Biochemist: The target is the head-tail joining protein from Caudoviricetes sp.

Target sequence: MNLRAIANSVTCGINPNTQATLKQNNGFLVADDGSQVASYTEIPVTIQVQALSTKDLLHLGDMAQQGQYTTIYINGLIDAQVRSLAKGEDLVVFDDTTWKVTSVEERYSKIWTRVIVCRQ

Starting binder sequence: SMWEEVLESSEELIERGPSKELLTLILNMLVMAAEMIEKGEMSKKERKEFKKEAKKNKKKFKKKVKKDGDPDNADLEDRILIMFDALIQ

The two are predicted to dock like this:
Amino acid sequence: MNLRAIANSVTCGINPNTQATLKQNNGFLVADDGSQVASYTEIPVTIQVQALSTKDLLHLGDMAQQGQYTTIYINGLIDAQVRSLAKGEDLVVFDDTTWKVTSVEERYSKIWTRVIVCRQ
Amino acid sequence: SMWEEVLESSEELIERGPSKELLTLILNMLVMAAEMIEKGEMSKKERKEFKKEAKKNKKKFKKKVKKDGDPDNADLEDRILIMFDALIQ
Repeated sequence: MNLRAIANSVTCGINPNTQATLKQNNGFLVADDGSQVASYTEIPVTIQVQALSTKDLLHLGDMAQQGQYTTIYINGLIDAQVRSLAKGEDLVVFDDTTWKVTSVEERYSKIWTRVIVCRQ
Repeated sequence: SMWEEVLESSEELIERGPSKELLTLILNMLVMAAEMIEKGEMSKKERKEFKKEAKKNKKKFKKKVKKDGDPDNADLEDRILIMFDALIQ
């Protein structure tokens, strides 16, 4: 039995692992015209997108009605990258859509970081 | 190593409880391990060690599901067991 075929079968209809780009904010650069533009470091990551939990909805409160929010799990971040996420200026890009990290919720064994993101 | 972290995280998630959210995460982590094996990213020694640790995690998972499982999640729990069995072979 092919392991890939079994994996495809057992994940049918379930939230899959998704390839994404984590854009970590490095502050701002001054453009030639004197304006400030955000600077990002792009890191390829694997994520899992899941629905907001009841706890997430309580955390968001009224904000949940004022934007499009979801929960994602980001694979493999080191402690420094997690601390960067907590500043609230990082972006995650997947499915041709940009999402802003609004809060870091939990970590599991340094392999998954659970965040709430808002569609930009 | 990455596969060790996958199994350690699975163990932690199993201990937190068999909620639908955590079960889905466990399943997809086992899929990540399957992809590593298919891509040849585990040596023969690592594969043997992985199987040994995966057997331990499967046993722990079955115990936790028996204690705290939810009938509404039975299909997802069964899929996880199928994936464990495939990885252990």

Structural biologist: All structures and binding effects here are computed estimates that experiments would have to confirm.

Biochemist: Does the binder mutation pair Leu25Phe + Leu76Ile strengthen, weaken or preserve binding?

Structural biologist: Weakens it, by this estimate. Leu25, in the binder's second helix, rests against target Tyr73 and Trp112, while Leu76 only grazes target Ile14. The mutant cannot be placed reliably, so neither mutation can be singled out. The starting design remains the incumbent.

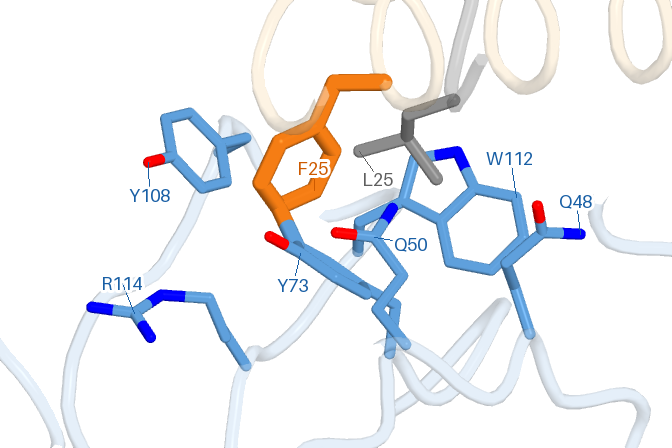
Leu25Phe near target Tyr73 and Trp112, with the old side chain gray, the new one orange and target residues blue. Each close-up shows one of several predicted models, with close polar atoms joined by dashes; the description keeps to bonds found in a majority of the models.

Biochemist: What does Glu5Met + Glu35Ser do to affinity?

Structural biologist: Reduces predicted affinity, so the incumbent stays. Glu5 hardly reaches target Ile111, but Glu35 forms a salt bridge with target Arg4 that serine cannot replace. That may matter, though the paired mutations and an uncertain pose leave the cause open.

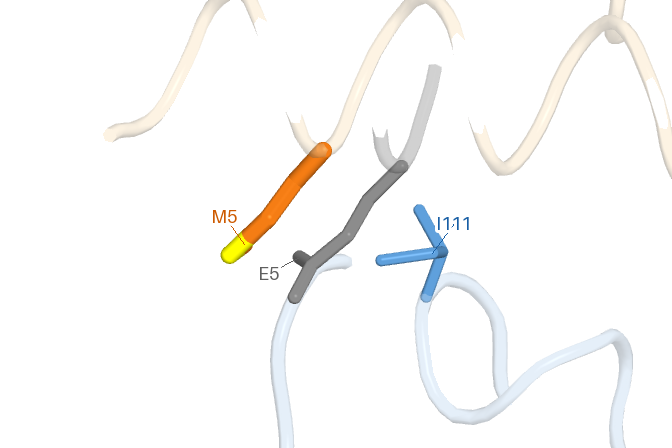
Glu5Met beside target Ile111.

Biochemist: Is Leu25Glu bad news for binding?

Structural biologist: Yes, predicted binding suffers, and we keep leucine. No dependable pose emerges, but a carboxylate against target Tyr73 and Trp112 would probably shed water without gaining a compensating charge.

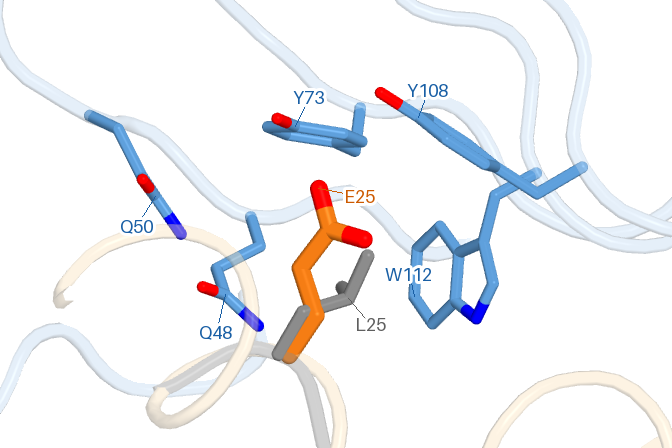
Leu25Glu laid onto the earlier design's pose, near target Tyr73 and Trp112.

Biochemist: Which way does Asn28Tyr move binding?

Structural biologist: Upward, by this estimate, giving a new incumbent. Asn28, in the second helix, hydrogen-bonds to target Asn17 and the backbone of Asn15. Tyrosine bonds to the target backbone at Ile14 and Asn15 while lying against Thr11, Asn15 and Asn17. Its ring probably covers more of this loop while preserving polar pairing.

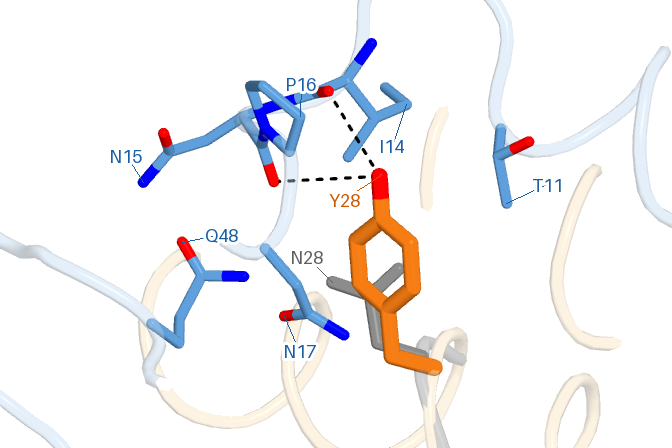
Asn28Tyr among target Thr11, Ile14, Asn15 and Asn17.

Biochemist: How does Glu5Arg affect affinity?

Structural biologist: Lowers it in the model, so it is dropped. Glu5, in the first helix, now sits against target Lys110 and Ile111. Arginine leaves both and merely brushes target Asp79, perhaps repelled by the lysine.

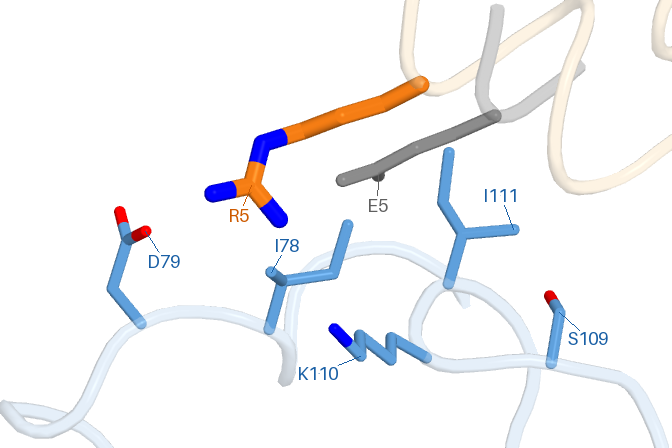
Glu5Arg near target Asp79, Lys110 and Ile111.

Biochemist: Does Glu21Arg + Leu22Phe hurt binding?

Structural biologist: No, the prediction is about neutral, and the incumbent stands. Arg21 gives up glutamate's hydrogen bond to target Tyr73 and approaches the like-charged Arg114, but bonds to Gln50 and the Ala51 backbone. Phe22 meets target Tyr108 more fully than leucine does. Gains and losses may cancel.

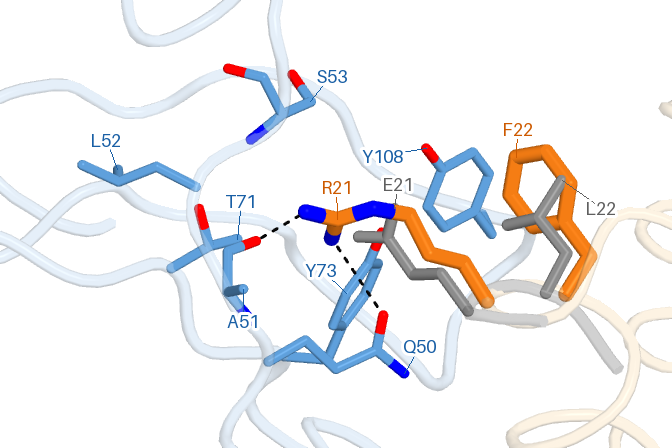
Glu21Arg + Leu22Phe near target Gln50, Ala51, Tyr73 and Tyr108.

Biochemist: What is your estimate for Leu27Lys + Glu38Asp?

Structural biologist: Much weaker predicted binding, with no trustworthy pose, so both are discarded. Leu27 covers target Val10, Thr11 and Ile14, a largely nonpolar patch that seems ill suited to lysine. The shorter Asp38 might also fall short of target Leu3 and Arg4, which Glu38 touches.

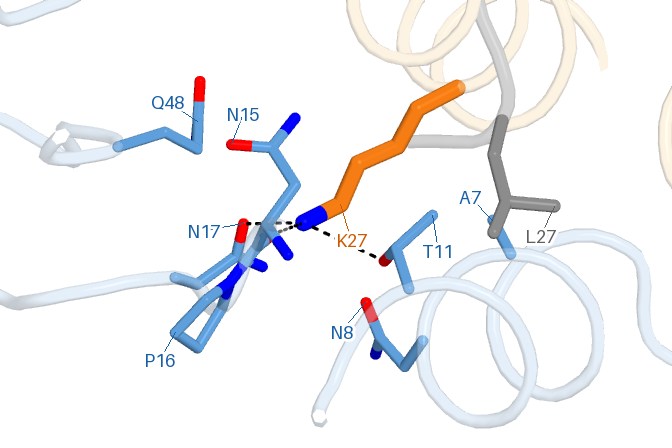
Leu27Lys near target Ala7, Thr11 and Asn15.

Biochemist: What happens to affinity with Thr24Ile + Arg79Lys?

Structural biologist: Predicted affinity rises, and this design becomes the incumbent. Thr24 only skims target Ile14, whereas isoleucine settles against it. In the fourth helix, Lys79 keeps contact with target Val10 but loses arginine's hydrogen bonds to the Val10 and Cys12 backbone. Better nonpolar packing at 24 is a plausible explanation, though it isn't isolated.

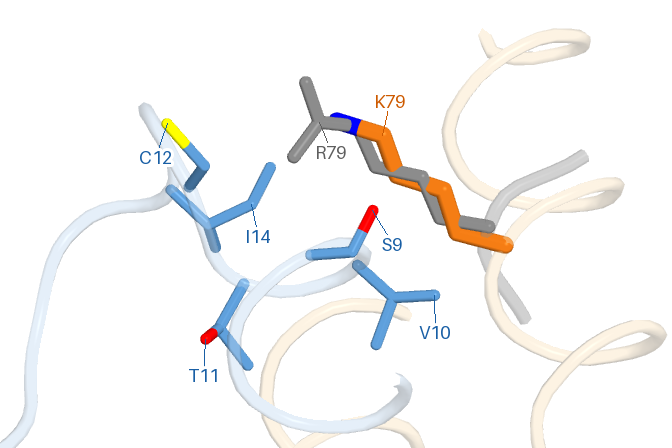
Arg79Lys beside target Val10, Cys12 and Ile14.

Biochemist: Is Met29Ser a setback for binding?

Structural biologist: No, computed binding improves, and serine is carried forward. Met29 leans on target Ile111 and Trp112; Ser29 instead hydrogen-bonds to Trp112. A small polar partner may suit that tryptophan better here. Binder Arg16 also gains a salt bridge with target Glu105.

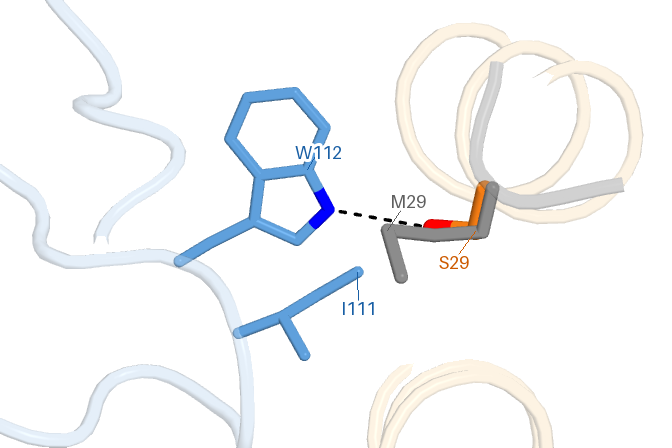
Met29Ser beside target Ile111 and Trp112.

Biochemist: Does Leu27Gly + Lys79Arg strengthen binding, weaken it or preserve it?

Structural biologist: Weakens it greatly, by this estimate, so the incumbent holds. Glycine gives up nearly all of leucine's contact with target Val10, Thr11 and Ile14, and may destabilize the helix. Arg79 still touches target Val10 and bonds to the nearby backbone, making glycine the likelier cause.

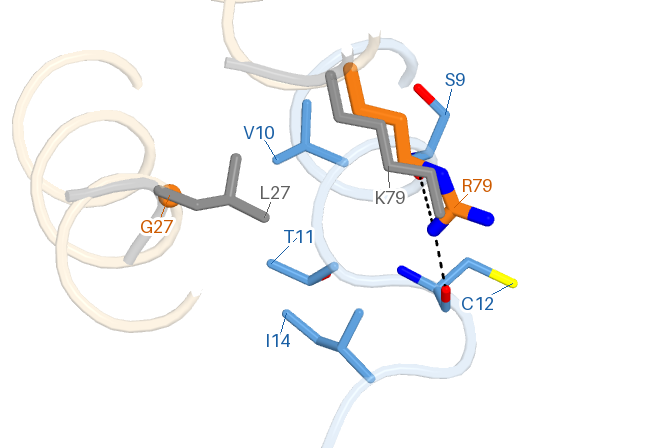
Leu27Gly + Lys79Arg near target Val10, Thr11, Cys12 and Ile14.

Biochemist: What does Arg16Lys + Leu22Pro do to affinity?

Structural biologist: Raises it in the prediction, and both join the incumbent. Lys16 shifts the salt bridge from target Glu105 to Glu106 and hydrogen-bonds to Tyr108. Pro22 loses leucine's contact with that tyrosine, but proline is often tolerated near a helix's start. Binder Glu5 gains hydrogen bonds to target Ser109 and the Lys110 backbone, so the first helix may sit better.

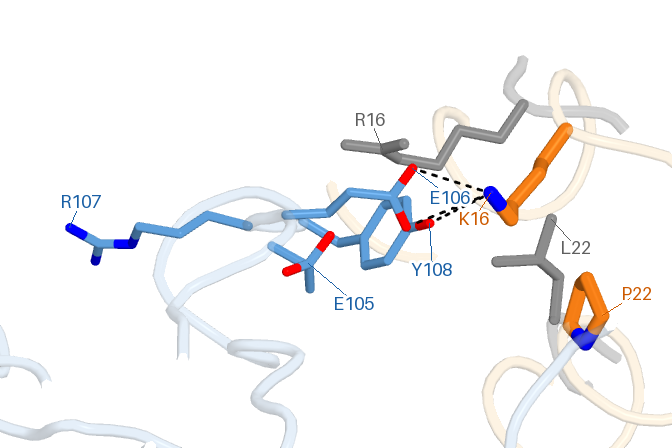
Arg16Lys + Leu22Pro near target Glu105, Glu106 and Tyr108.

Biochemist: Is Lys79Arg alone bad for binding?

Structural biologist: No, it is predicted to be roughly neutral, and lysine stays. Both residues touch target Val10 and Ile14 and bond to the Cys12 backbone. Arginine's added bond to the Val10 backbone brings no evident benefit. That points further toward position 27 in the glycine design.

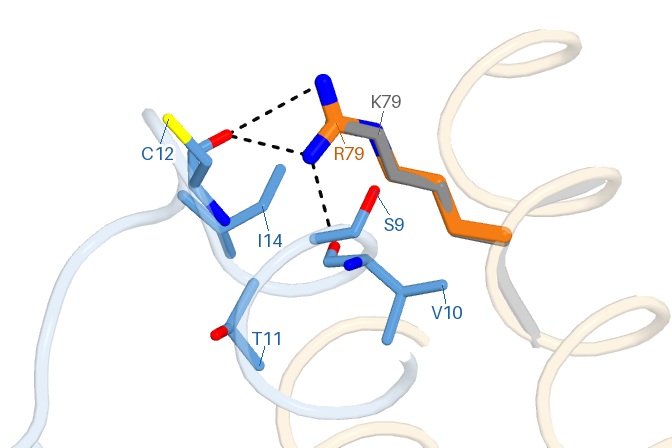
Lys79Arg beside target Val10, Cys12 and Ile14.

Biochemist: Where do you expect Leu27Gln + Glu38Tyr to leave binding?

Structural biologist: Far weaker, by this estimate, so neither is kept. Gln27 scarcely reaches target Thr11 and leaves Val10 and Ile14. Tyr38 finds no lasting partner, whereas glutamate touches target Leu3 and bonds to its backbone. Every design replacing Leu27 so far fares badly, although each carries another mutation.

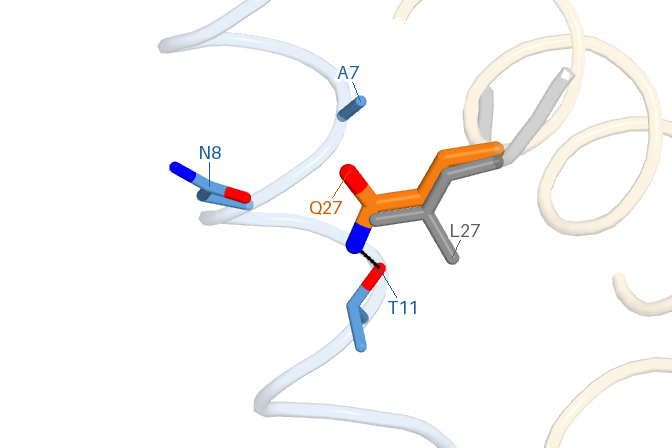
Leu27Gln near target Ala7, Asn8 and Thr11, with the old binder laid onto the new pose.

Biochemist: How does affinity respond to Glu38Ile + Lys79Ile?

Structural biologist: It stays about level in the model, and the incumbent remains. Both lose their hydrogen bonds to the target backbone, yet Ile38 contacts target Leu3 and Arg4, and Ile79 contacts Val10. Nonpolar contact may be enough at these positions.

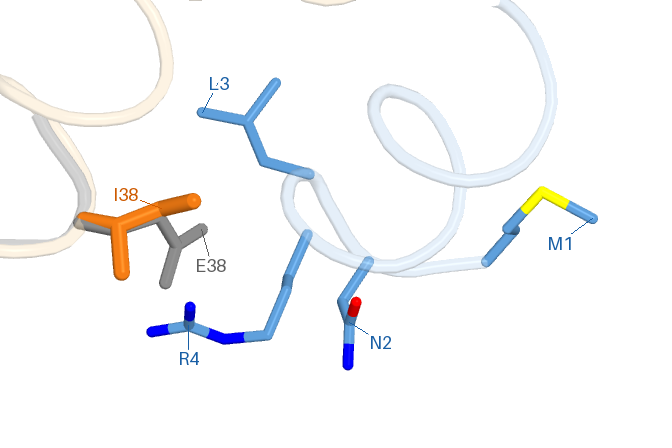
Glu38Ile beside target Leu3 and Arg4.

Biochemist: Does Val6Leu + Lys79Ala spell trouble for binding?

Structural biologist: Yes, predicted binding falls, and we discard the pair. Leu6 touches target Ile111 as valine does. Ala79 keeps target Val10 but loses Ile14 and the bond to Cys12. The isoleucine design loses those too without an overall penalty, so alanine's small size or leucine's fit may be responsible.

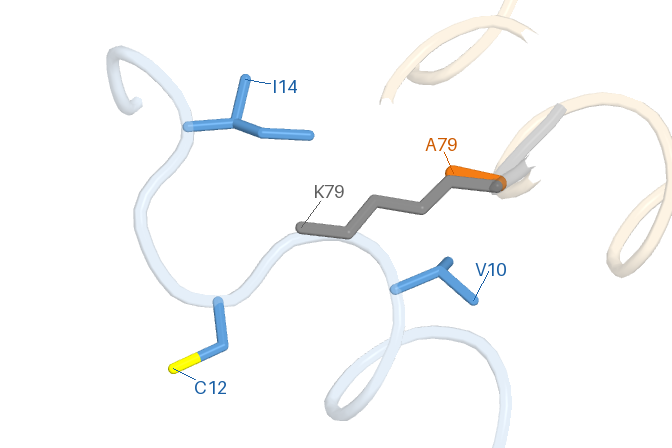
Lys79Ala near target Val10, Cys12 and Ile14.

Biochemist: Does the reversion Tyr28Asn strengthen, weaken or preserve binding?

Structural biologist: Weakens it sharply, by this estimate, and no reliable pose is found. Tyr28 now spans target Thr11, Ile14, Asn17 and Trp112 while bonding to the Asn15 backbone. Asparagine is probably too small to do all that, so tyrosine stays.

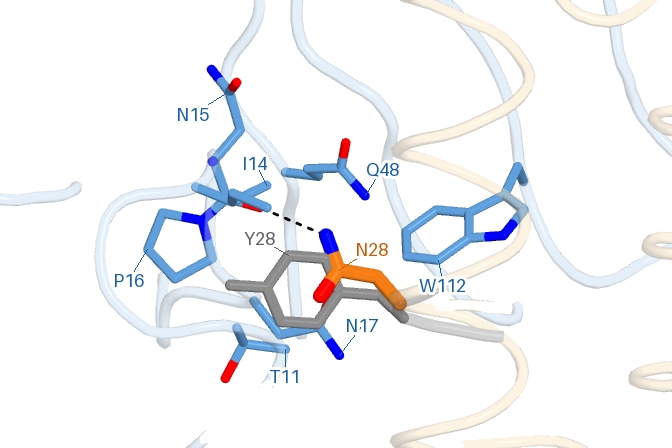
Tyr28Asn among target Thr11, Ile14, Asn15, Asn17 and Trp112.

Biochemist: What does Ser9Asp + Lys16Glu do to affinity?

Structural biologist: Reduces computed affinity, leaving the incumbent in place. Asp9 adds hydrogen bonds to target Ser109 and the Lys110 and Ile111 backbone, but binder Glu5 loses its hold on that same stretch. Glu16 forfeits the salt bridge with target Glu106 and the bond to Tyr108. The new bonds seem only to replace old ones, leaving the charge reversal uncompensated.

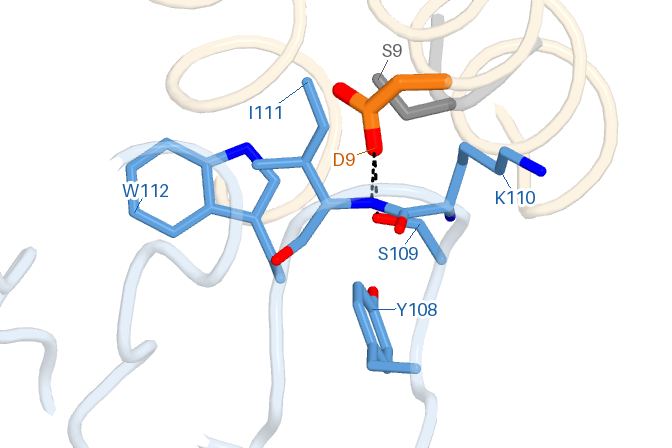
Ser9Asp beside target Ser109, Lys110 and Ile111.

Biochemist: Is Glu12Gln + Leu25Met bad news for binding?

Structural biologist: No, predicted binding rises, and this design takes over. Gln12 keeps glutamate's contacts with target Tyr108 and the Ser109 backbone. Met25, like leucine, touches target Gln48, Tyr73 and Trp112. Binder Glu21 gains a salt bridge with target Arg114, but other contacts are lost, so the gain has no clear structural explanation.

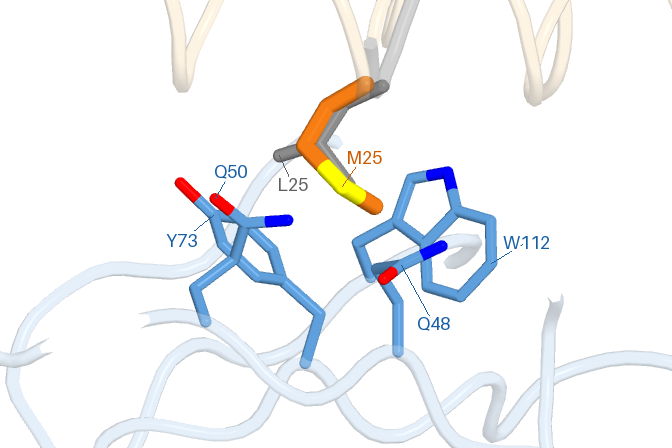
Leu25Met among target Gln48, Tyr73 and Trp112.

Biochemist: Which design is best overall?

Structural biologist: That last one, which has a confidently modelled interface and is predicted to bind far better than the start. It carries Glu12Gln + Arg16Lys + Leu22Pro + Thr24Ile + Leu25Met + Asn28Tyr + Met29Ser + Arg79Lys.

Final sequence: SMWEEVLESSEQLIEKGPSKEPLIMILYSLVMAAEMIEKGEMSKKERKEFKKEAKKNKKKFKKKVKKDGDPDNADLEDKILIMFDALIQ

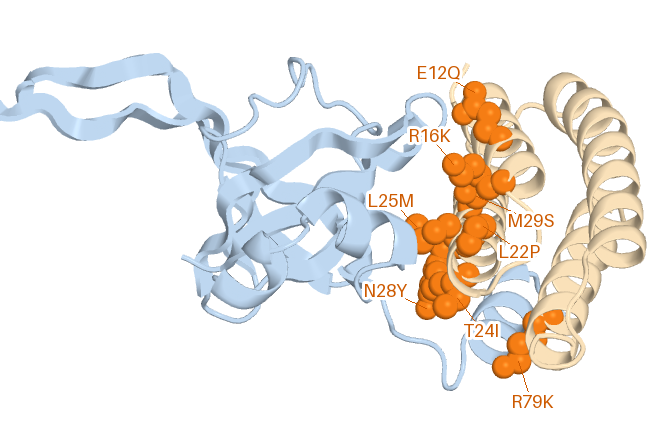
The final complex, with the target pale blue, the binder pale orange and side chains that differ from the start as orange spheres.

Biochemist: What does this target want from a binder?

Structural biologist: The predictions favor a mostly nonpolar second helix with well-placed hydroxyls. The clearest evidence is for binder Tyr28, against the target's Ile14 to Asn17 loop, and Ser29, bonded to target Trp112. They also favor Leu27 over target Val10 and Thr11, Ile24 against Ile14, and a flexible nonpolar residue at 25 against Tyr73 and Trp112, though that support comes largely from paired mutations.

In the first helix, they favor Glu5 near target Lys110 and a positive residue at 16 near Glu106. Binder positions 38 and 79 appear more tolerant, provided they still cover target Leu3 and Val10. The changes to avoid, on these estimates, are glutamate at 25, arginine at 5, a return to asparagine at 28, and probably polar residues or glycine at 27, an acid at 16 and alanine at 79.